Designing a minibinder against an actinomycete SCP2 domain

A phenylalanine near the start of a target helix was the most distinctive residue of this site, offering a large aromatic surface with two methionines nearby and charged residues around the edge. The target was an SCP2 domain-containing protein from Actinomycetes, and the binder was a 70-residue miniprotein with two helices. All structures and outcomes here were computed, and none was measured.

Target sequence: MSDAQNRFEELRPVIDSTSGDDLVEQIAKQPEGIDGVLDLVFELTPSTFKAEKTRKQQGTFLYEISTPEGAKHYHVEIDHGECRIGKGIPAEHKVKIGVALPDFLQMTTGKLAGPQAFMTGKLKVSGNTFFAMKWRDWFSTL

Starting binder: QKSLAEKIFEAMFDAFMKALNKIEEEFDDDDDDDDFDFDDEDESEKERLLNELFRIFRKFFREFFDFFNQ

A model of the two together, with the target as the first chain:
């Protein structure tokens, strides 16, 4: 198990046992801070990628994660079996997914299901909504 | 623990996504010559129809989800 995965496993109980502003506070108190925890999540994301399901797929996800420190941006580029993660706003994106930090973290652990988050308005999706929902087929929870 | 309603909703969501992915694949342009200049309208229309089908699905199942999670 990688150092990144080990660190995430230390965070998992915190993410799963709290929610909302309490979870944001707990994450902000981590040594790496909010930025470091988000960097960790996106560093691990490629390890869950199911390349064979994307052979005919192309497009970029833009995540806009709302935090008390301002919005944080990450993008995930899918290109015919390849997955590339970047920090910041990309030149182009097929879909933009807005989500609050605590909801995002609970989605990464599987405590909050993506379809339920979408149906209850926790995900603010603009662009190709169908493409957004394919994330669930292409990536596992951490 | 997931409730029975959540389990049923997720199963229905997964089945619908599978159906939409299959539709997308069936109408995908596998012919290189057809991709040359004249498939942009067909691909745009395919994408629009798939998003519309998903929007109808979301609308339909939002009421189901709300009913069983009240």

That phenylalanine was the target's Phe130, and its neighbors Pro115, Phe118, Met119 and Met133 made up the rest of a hydrophobic patch. Binder helix 1 met the patch with Phe9, Phe13, Met17 and Leu20, and helix 2 with Leu50, Phe54 and Arg58. Every mutation below was in the binder, and each mutant was built on and compared with the current lead, initially the starting design.

The first mutant changed phenylalanine 13 to leucine, methionine 17 to glutamine and asparagine 21 to glutamate, all in helix 1. It was predicted to impair binding, and the complex could not be modelled reliably. Phe13 and Met17 had covered the target's Pro115, Phe130 and Met133, while Asn21 had hydrogen-bonded to its Asp137. Smaller or more polar side chains probably covered the patch poorly, and Glu21 may have repelled the aspartate.

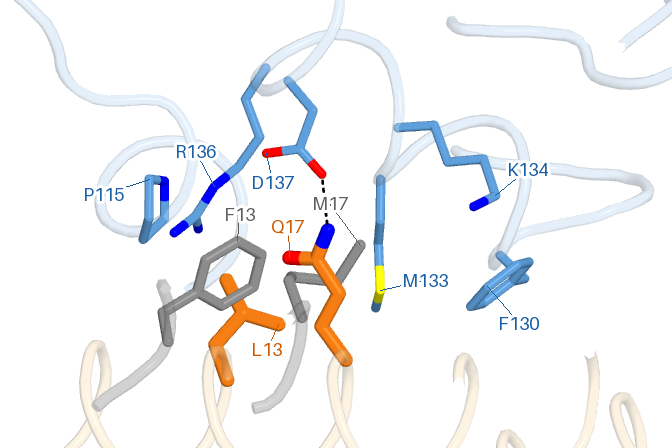
Binder phenylalanine 13 to leucine and methionine 17 to glutamine (old side chains gray, new ones orange), with target Pro115, Phe130, Met133 and Arg136 in blue. The close-ups each come from a single predicted structure, whose polar contacts are dashed; the discussion ignores those that don't recur across predictions.

Aspartate 35 to proline in the loop, with arginine 55 to lysine and arginine 58 to phenylalanine in helix 2, was predicted to improve binding. Phe58 gave up the arginine's hydrogen bond to the target backbone but still lay against target Phe118 and Met119, a natural setting for an aromatic ring. Lys55 grazed target Gly127 and Thr129, and Pro35 made no lasting contact. Binder Glu24 also gained a hydrogen bond to target Gln57. Phe58 was a plausible contributor, though it was not tested alone. This mutant became the current lead.

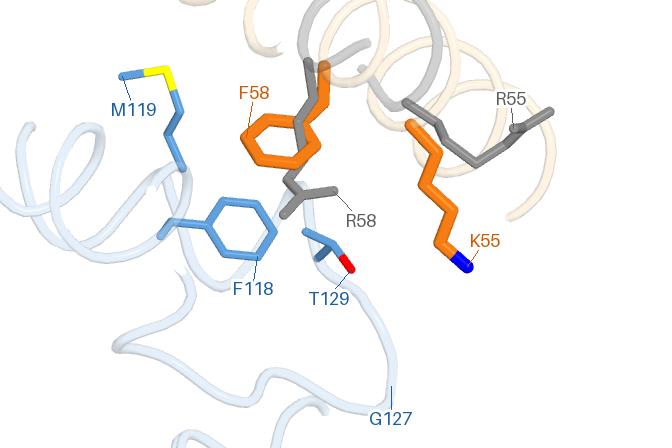
Arginine 58 to phenylalanine and arginine 55 to lysine, with target Phe118, Met119, Gly127 and Thr129.

A mutant combining glutamate 6 to tyrosine, asparagine 21 to leucine and phenylalanine 54 to tyrosine was expected to be a weaker binder. Tyr6 gained a hydrogen bond to target Gln116, but Leu21 could only rest against target Asp137, where asparagine had made a hydrogen bond. Tyr54 kept the target's Thr129 and Met133 while losing Phe118 and Phe130. Its hydroxyl may have been a poor fit in the middle of the patch.

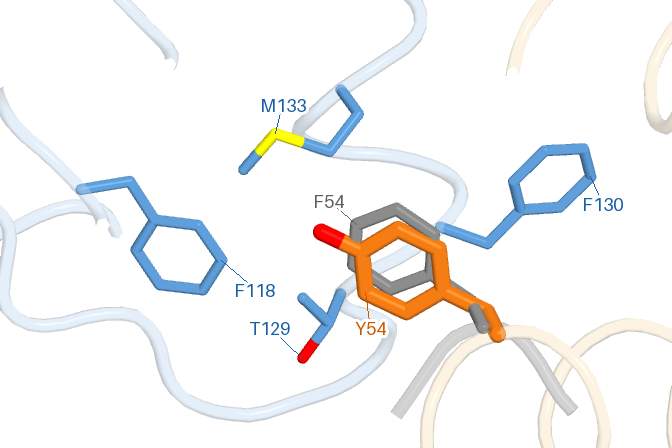
Phenylalanine 54 to tyrosine, with target Phe118, Thr129, Phe130 and Met133.

Glutamate 10 to aspartate, in helix 1, was computed to be about neutral. The glutamate had only brushed target Ala113 and Gln116, and the shorter acid still brushed Gln116, so little was at stake.

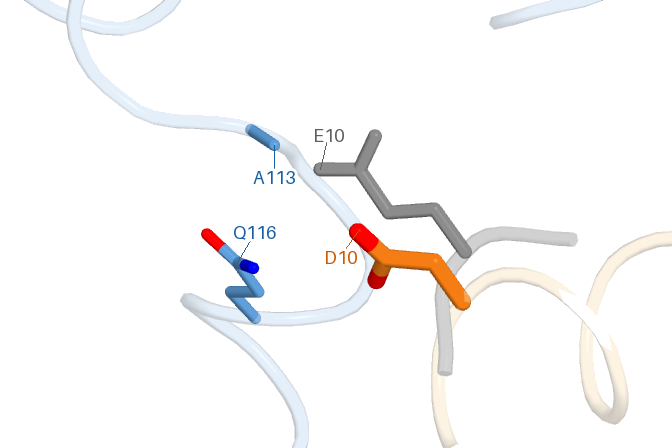
Glutamate 10 to aspartate, with target Ala113 and Gln116.

Changing methionine 17 to tyrosine, asparagine 21 to glutamate and glutamate 24 to histidine was expected to reduce affinity sharply. No dependable binding mode emerged. A rigid ring replaced the flexible methionine that had fitted against target Phe130 and Met133, an acid again replaced the partner of target Asp137, and the glutamate that had paired with target Lys134 was gone. Any of these could have been responsible.

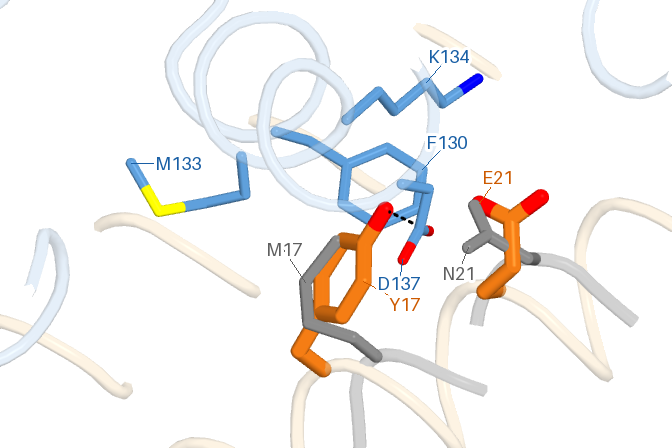
Methionine 17 to tyrosine and asparagine 21 to glutamate, with target Phe130, Met133, Lys134 and Asp137.

Methionine 17 to isoleucine, asparagine 21 to tyrosine and phenylalanine 58 back to arginine were together computed to be unfavorable. Ile17 reached target Met133 but not Phe130, and Arg58 touched target Phe118 but not Met119. Binder Asn51 also lost its hydrogen bond to the backbone of target Phe130. Tyr21 kept the bond to target Asp137 and added contact with Phe130 and Lys134, but this apparently did not offset the losses.

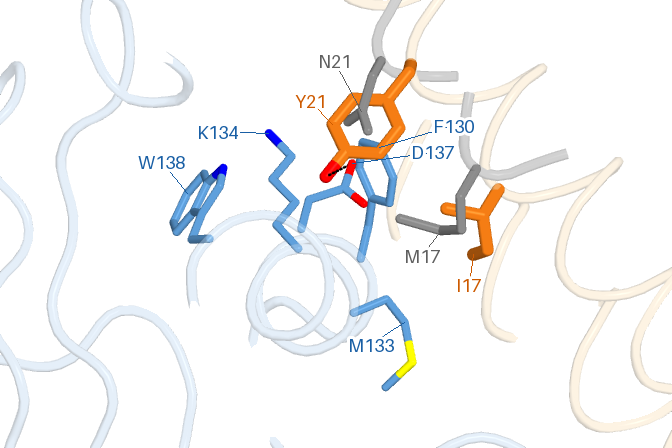
Asparagine 21 to tyrosine and methionine 17 to isoleucine, with target Phe130, Met133, Lys134 and Asp137.

On its own, glutamate 24 to valine was predicted to impair binding severely. The binder could no longer be placed with confidence. Glu24 had made a salt bridge with target Lys134 and a hydrogen bond to target Gln57, and a short nonpolar side chain can make neither. Valine also suits helices less well, but the simplest inference was that this acid anchored helix 1 at the edge of the patch.

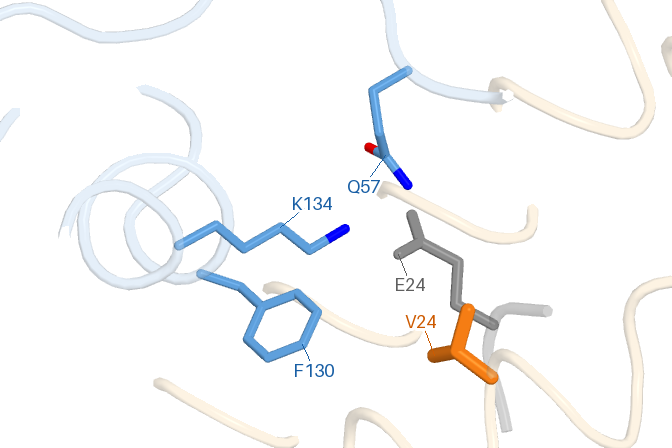
Glutamate 24 to valine, with target Gln57, Phe130 and Lys134.

With glutamate 6 to leucine, leucine 50 to tyrosine and arginine 62 to asparagine, the design was expected to be a much weaker binder. Its placement on the target was uncertain. Glu6 had only skimmed target Gln116, so the helix 2 mutations seemed likelier causes. Tyrosine may have been too bulky where Leu50 had met target Phe130, and asparagine too short to copy the hydrogen bond from Arg62 to the backbone of target Met119.

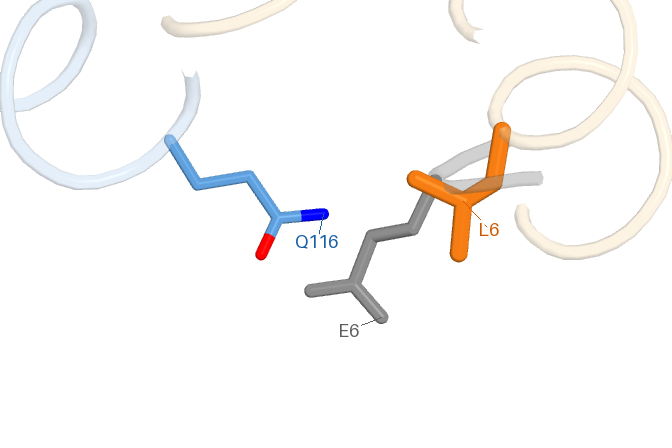
Glutamate 6 to leucine, overlaid on the earlier design's pose, with target Gln116.

Asparagine 21 to tryptophan, glutamate 47 to tryptophan and phenylalanine 54 to tyrosine were computed to be strongly unfavorable as a set. The modelling gave no trustworthy complex. The tryptophans replaced the polar partners of target Asp137 and Lys94, and position 54 again carried a hydroxyl toward the hydrophobic patch. Crowding and lost polar pairing were both plausible causes.

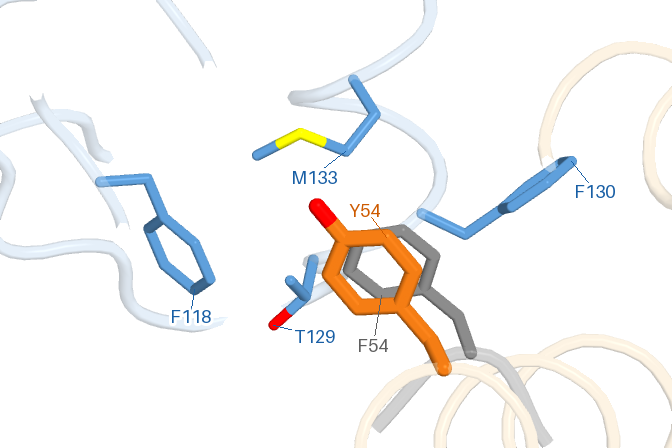
Phenylalanine 54 to tyrosine, with target Phe118, Thr129, Phe130 and Met133.

Glutamate 6 to aspartate was predicted to leave binding essentially unchanged. Both acids made only glancing contact with target Gln116, which suggested that side-chain length mattered little this early in helix 1.

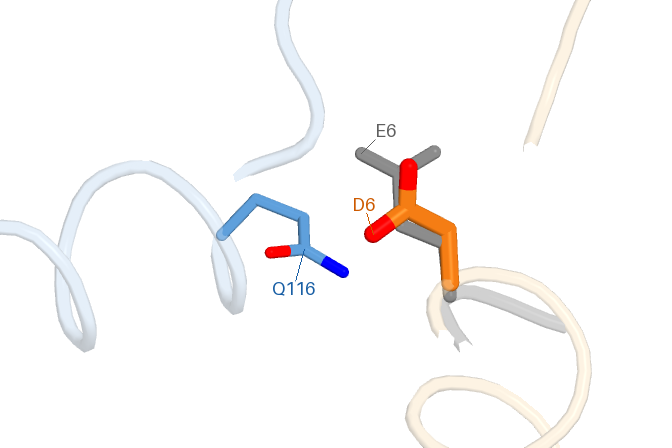
Glutamate 6 to aspartate, with target Gln116.

Phenylalanine 61 to aspartate, in helix 2, was expected to reduce affinity greatly. No reliable pose was found, although Phe61 had made only slight contact with target Met119, so its target contacts did not explain the result. A charge here may have disturbed the packing between the binder's own helices, or been costly to bury beside the patch.

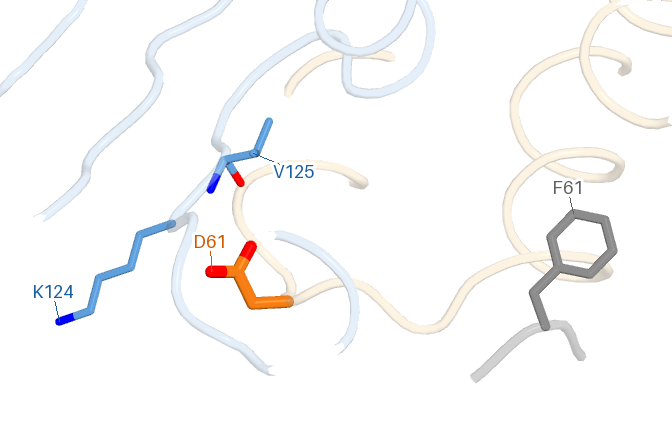
Phenylalanine 61 to aspartate, overlaid on the earlier design's pose, with target Lys124 and Val125.

The mutant carrying asparagine 21 to leucine, glutamate 24 to glutamine and phenylalanine 65 to tyrosine was predicted to impair binding. Gln24 still hydrogen-bonded to target Lys134, but lost the charge pairing and the bond to target Gln57. Leu21 again lacked the hydrogen bond to target Asp137, while Tyr65 kept target Met119 and lost Thr120. The loss of polar bonds from helix 1 seemed the likeliest cause, in keeping with the valine result at position 24.

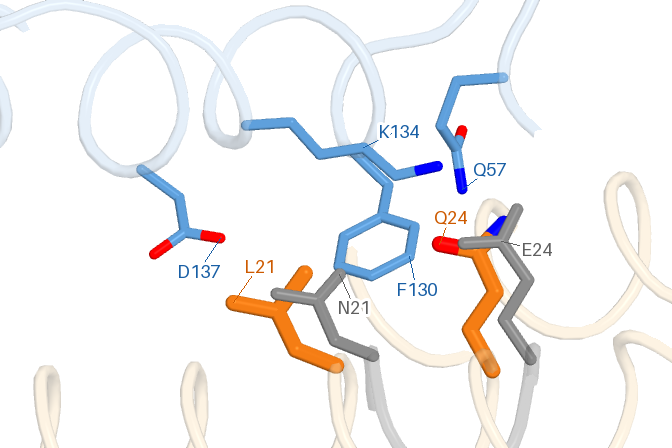
Glutamate 24 to glutamine and asparagine 21 to leucine, with target Gln57, Phe130, Lys134 and Asp137.

Aspartate 14 to glutamine, aspartate 30 to isoleucine and glutamate 47 to aspartate were expected to leave affinity about the same. The helix 1 mutations removed salt bridges to target Arg136 and Lys56, but binder Asp29 took over at Lys56, and Asp47 kept the bridge to target Lys94. Neither lost bridge appeared essential, perhaps because such pairs compete with water and the binder had spare acids near Lys56.

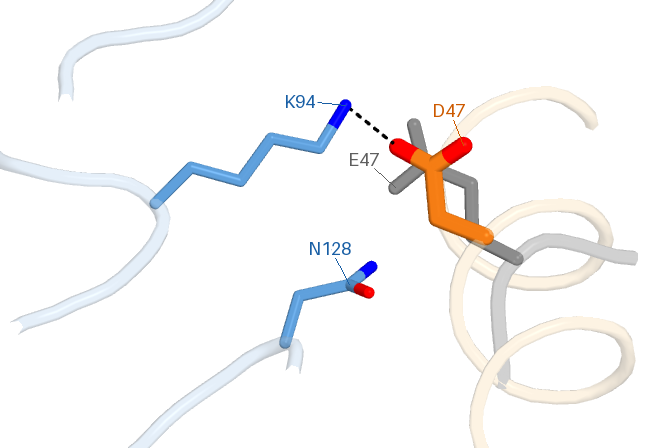
Glutamate 47 to aspartate, with target Lys94 and Asn128.

Alanine 11 to valine, aspartate 28 to asparagine and phenylalanine 65 to methionine were computed to be roughly neutral. Position 11 made no lasting target contact in either form, and Asn28 let go of target Lys56, another sign that individual bridges to that lysine were dispensable. Near the end of helix 2, Met65 lost target Thr120 but preserved the nonpolar contact with Met119.

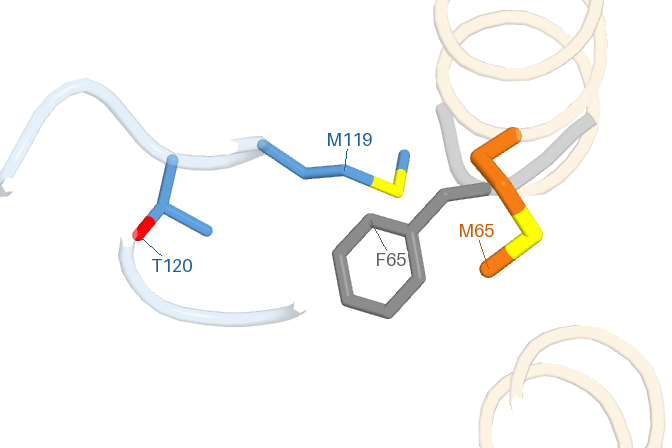
Phenylalanine 65 to methionine, with target Met119 and Thr120.

Glutamate 6 to threonine, arginine 62 to lysine and phenylalanine 65 to leucine were predicted to make little difference to binding. Thr6 grazed target Gln116 as before. Lys62 stayed against target Met119 without the backbone hydrogen bond, and Leu65 only just reached that methionine. Binder Glu47 picked up a hydrogen bond to target Asn128, which may have compensated, but this end of the interface looked tolerant.

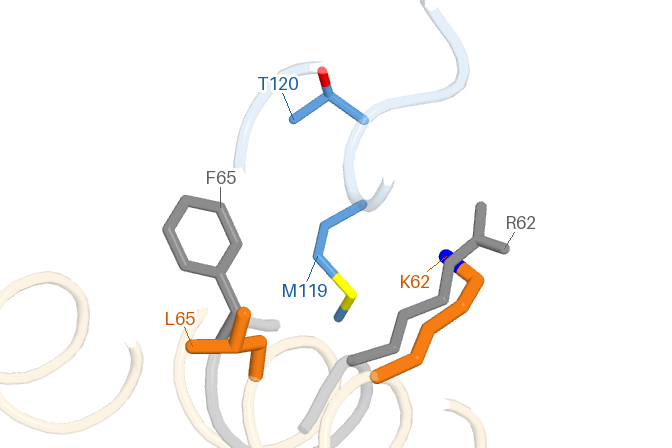
Phenylalanine 65 to leucine and arginine 62 to lysine, with target Met119 and Thr120.

Alanine 19 to isoleucine, asparagine 51 to aspartate and phenylalanine 61 to methionine were expected to enhance affinity. The contacts did not show why. Ile19 and Met61 had no persistent target partner, and Asp51, like the asparagine, lay against target Asn128 and hydrogen-bonded to the backbone of Thr129 and Phe130. Backbone NH groups at the start of a helix often favor a carboxylate, so Asp51 may have capped the target helix better, though the other mutations could have helped the binder's fold. This mutant became the current lead.

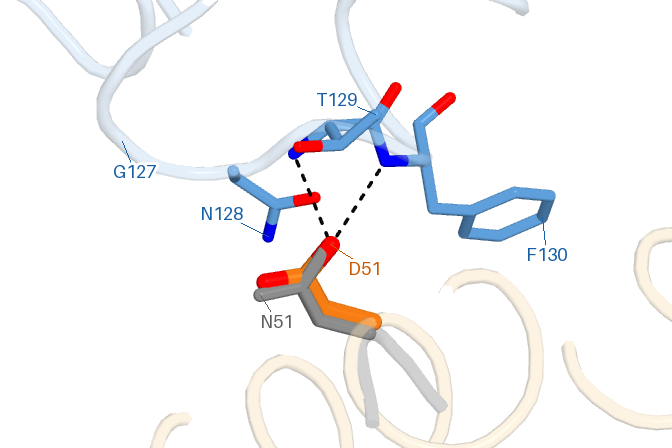
Asparagine 51 to aspartate, with target Gly127, Asn128, Thr129 and Phe130.

Phenylalanine 54 to methionine, alone, was computed to be strongly favorable. Met54 kept the target's Thr129, Phe130 and Met133 and released Phe118, while binder Phe58 gained contact with target Pro115 and Thr129. Binder Asn21 added a hydrogen bond to target Lys134, although Asp51 lost its bond to the Phe130 backbone. A slimmer, flexible side chain probably let the binder settle more snugly on the patch, which would also fit the poorer predictions for both mutants with the larger Tyr54. The mutation was carried into the current lead.

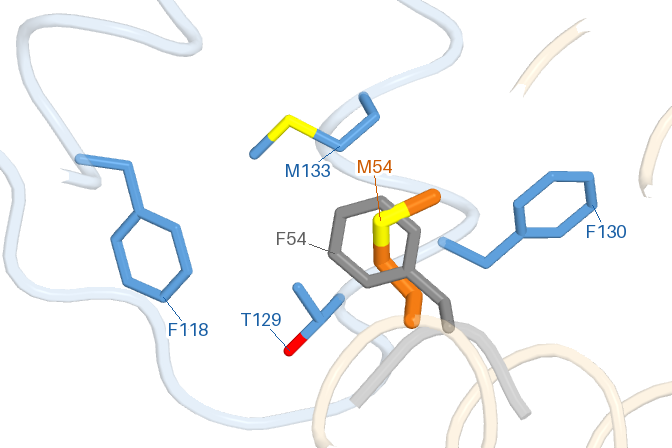
Phenylalanine 54 to methionine, with target Phe118, Thr129, Phe130 and Met133.

Methionine 12 to alanine, glutamate 47 to aspartate and phenylalanine 60 to alanine were expected to give a binder of similar strength. Positions 12 and 60 had no lasting target contact before or after. Asp47 again held the salt bridge to target Lys94, and its backbone hydrogen-bonded to target Asn128, so either acid seemed to serve.

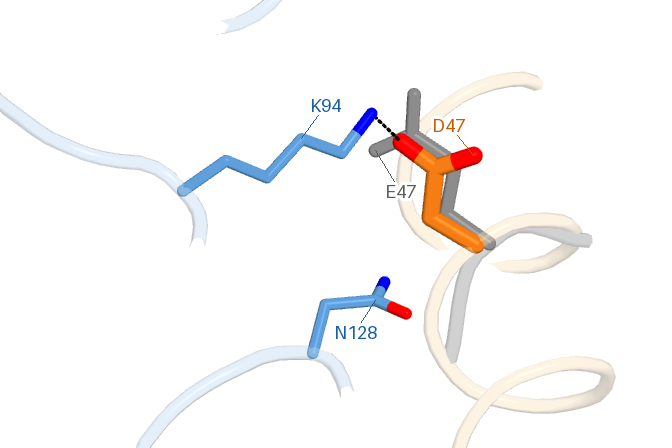
Glutamate 47 to aspartate, with target Lys94 and Asn128.

Glutamine 1 to serine, aspartate 30 to leucine and phenylalanine 65 to tyrosine were predicted to have no clear effect on binding. Neither position 1 nor position 30 engaged the target, and Tyr65 rested on target Met119 as phenylalanine had. New links from binder Glu6 to target Gln116 and binder Asp32 to target Lys56 brought no net gain, and the current lead stayed.

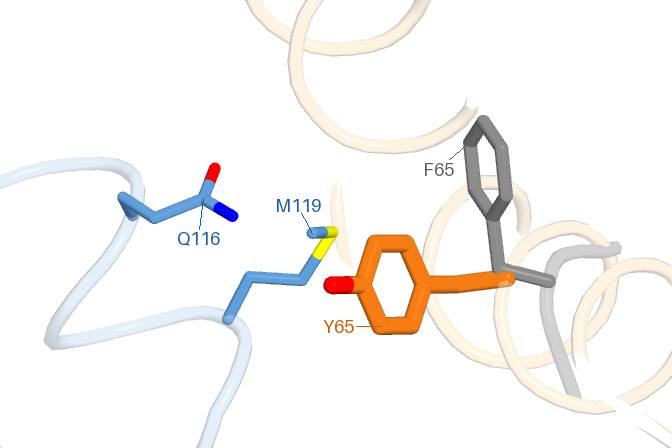
Phenylalanine 65 to tyrosine, with target Gln116 and Met119.

The best design overall was therefore the Met54 mutant, which also carried Ile19, Pro35, Asp51, Lys55, Phe58 and Met61. It was expected to be a much stronger binder than the starting design, and its interface was modelled with confidence.

Final binder: QKSLAEKIFEAMFDAFMKILNKIEEEFDDDDDDDPFDFDDEDESEKERLLDELMKIFFKFMREFFDFFNQ

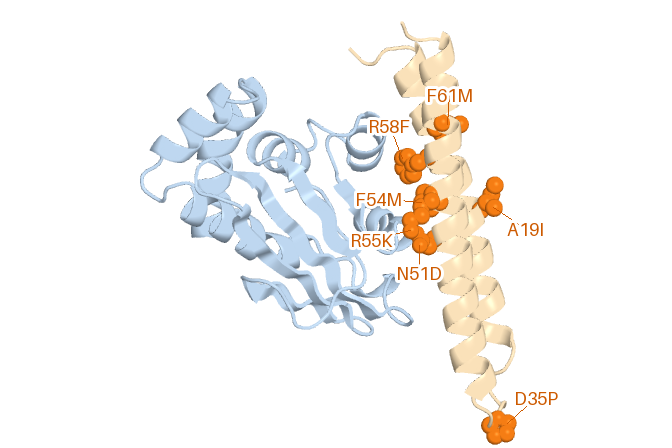
The whole final complex, with the target pale blue, the binder pale orange and side chains that differ from the start as orange spheres.

The predictions favored a binder that covered the target's Pro115, Phe118, Met119, Phe130 and Met133 with well-fitted nonpolar side chains: Phe9, Phe13, Met17 and Leu20 from helix 1, and Leu50, Met54 and Phe58 from helix 2. The clearest preference was for flexible methionine over phenylalanine at binder position 54. Around that core, they favored glutamate at 24 for target Lys134 and Gln57, asparagine at 21 for target Asp137, and aspartate at 51 for the backbone at target Thr129, though only the first was tested alone. Either acid served at 47, opposite target Lys94, and binder positions 6, 10, 14, 28, 30 and 65 tolerated change.

The predictions argued against removing the acid at binder position 24 or placing one at 61, where a nonpolar residue was preferred. With less certainty, since these mutations came in groups, they also disfavored replacing Phe13, Met17 or Asn21, or putting tyrosine at 50 or 54.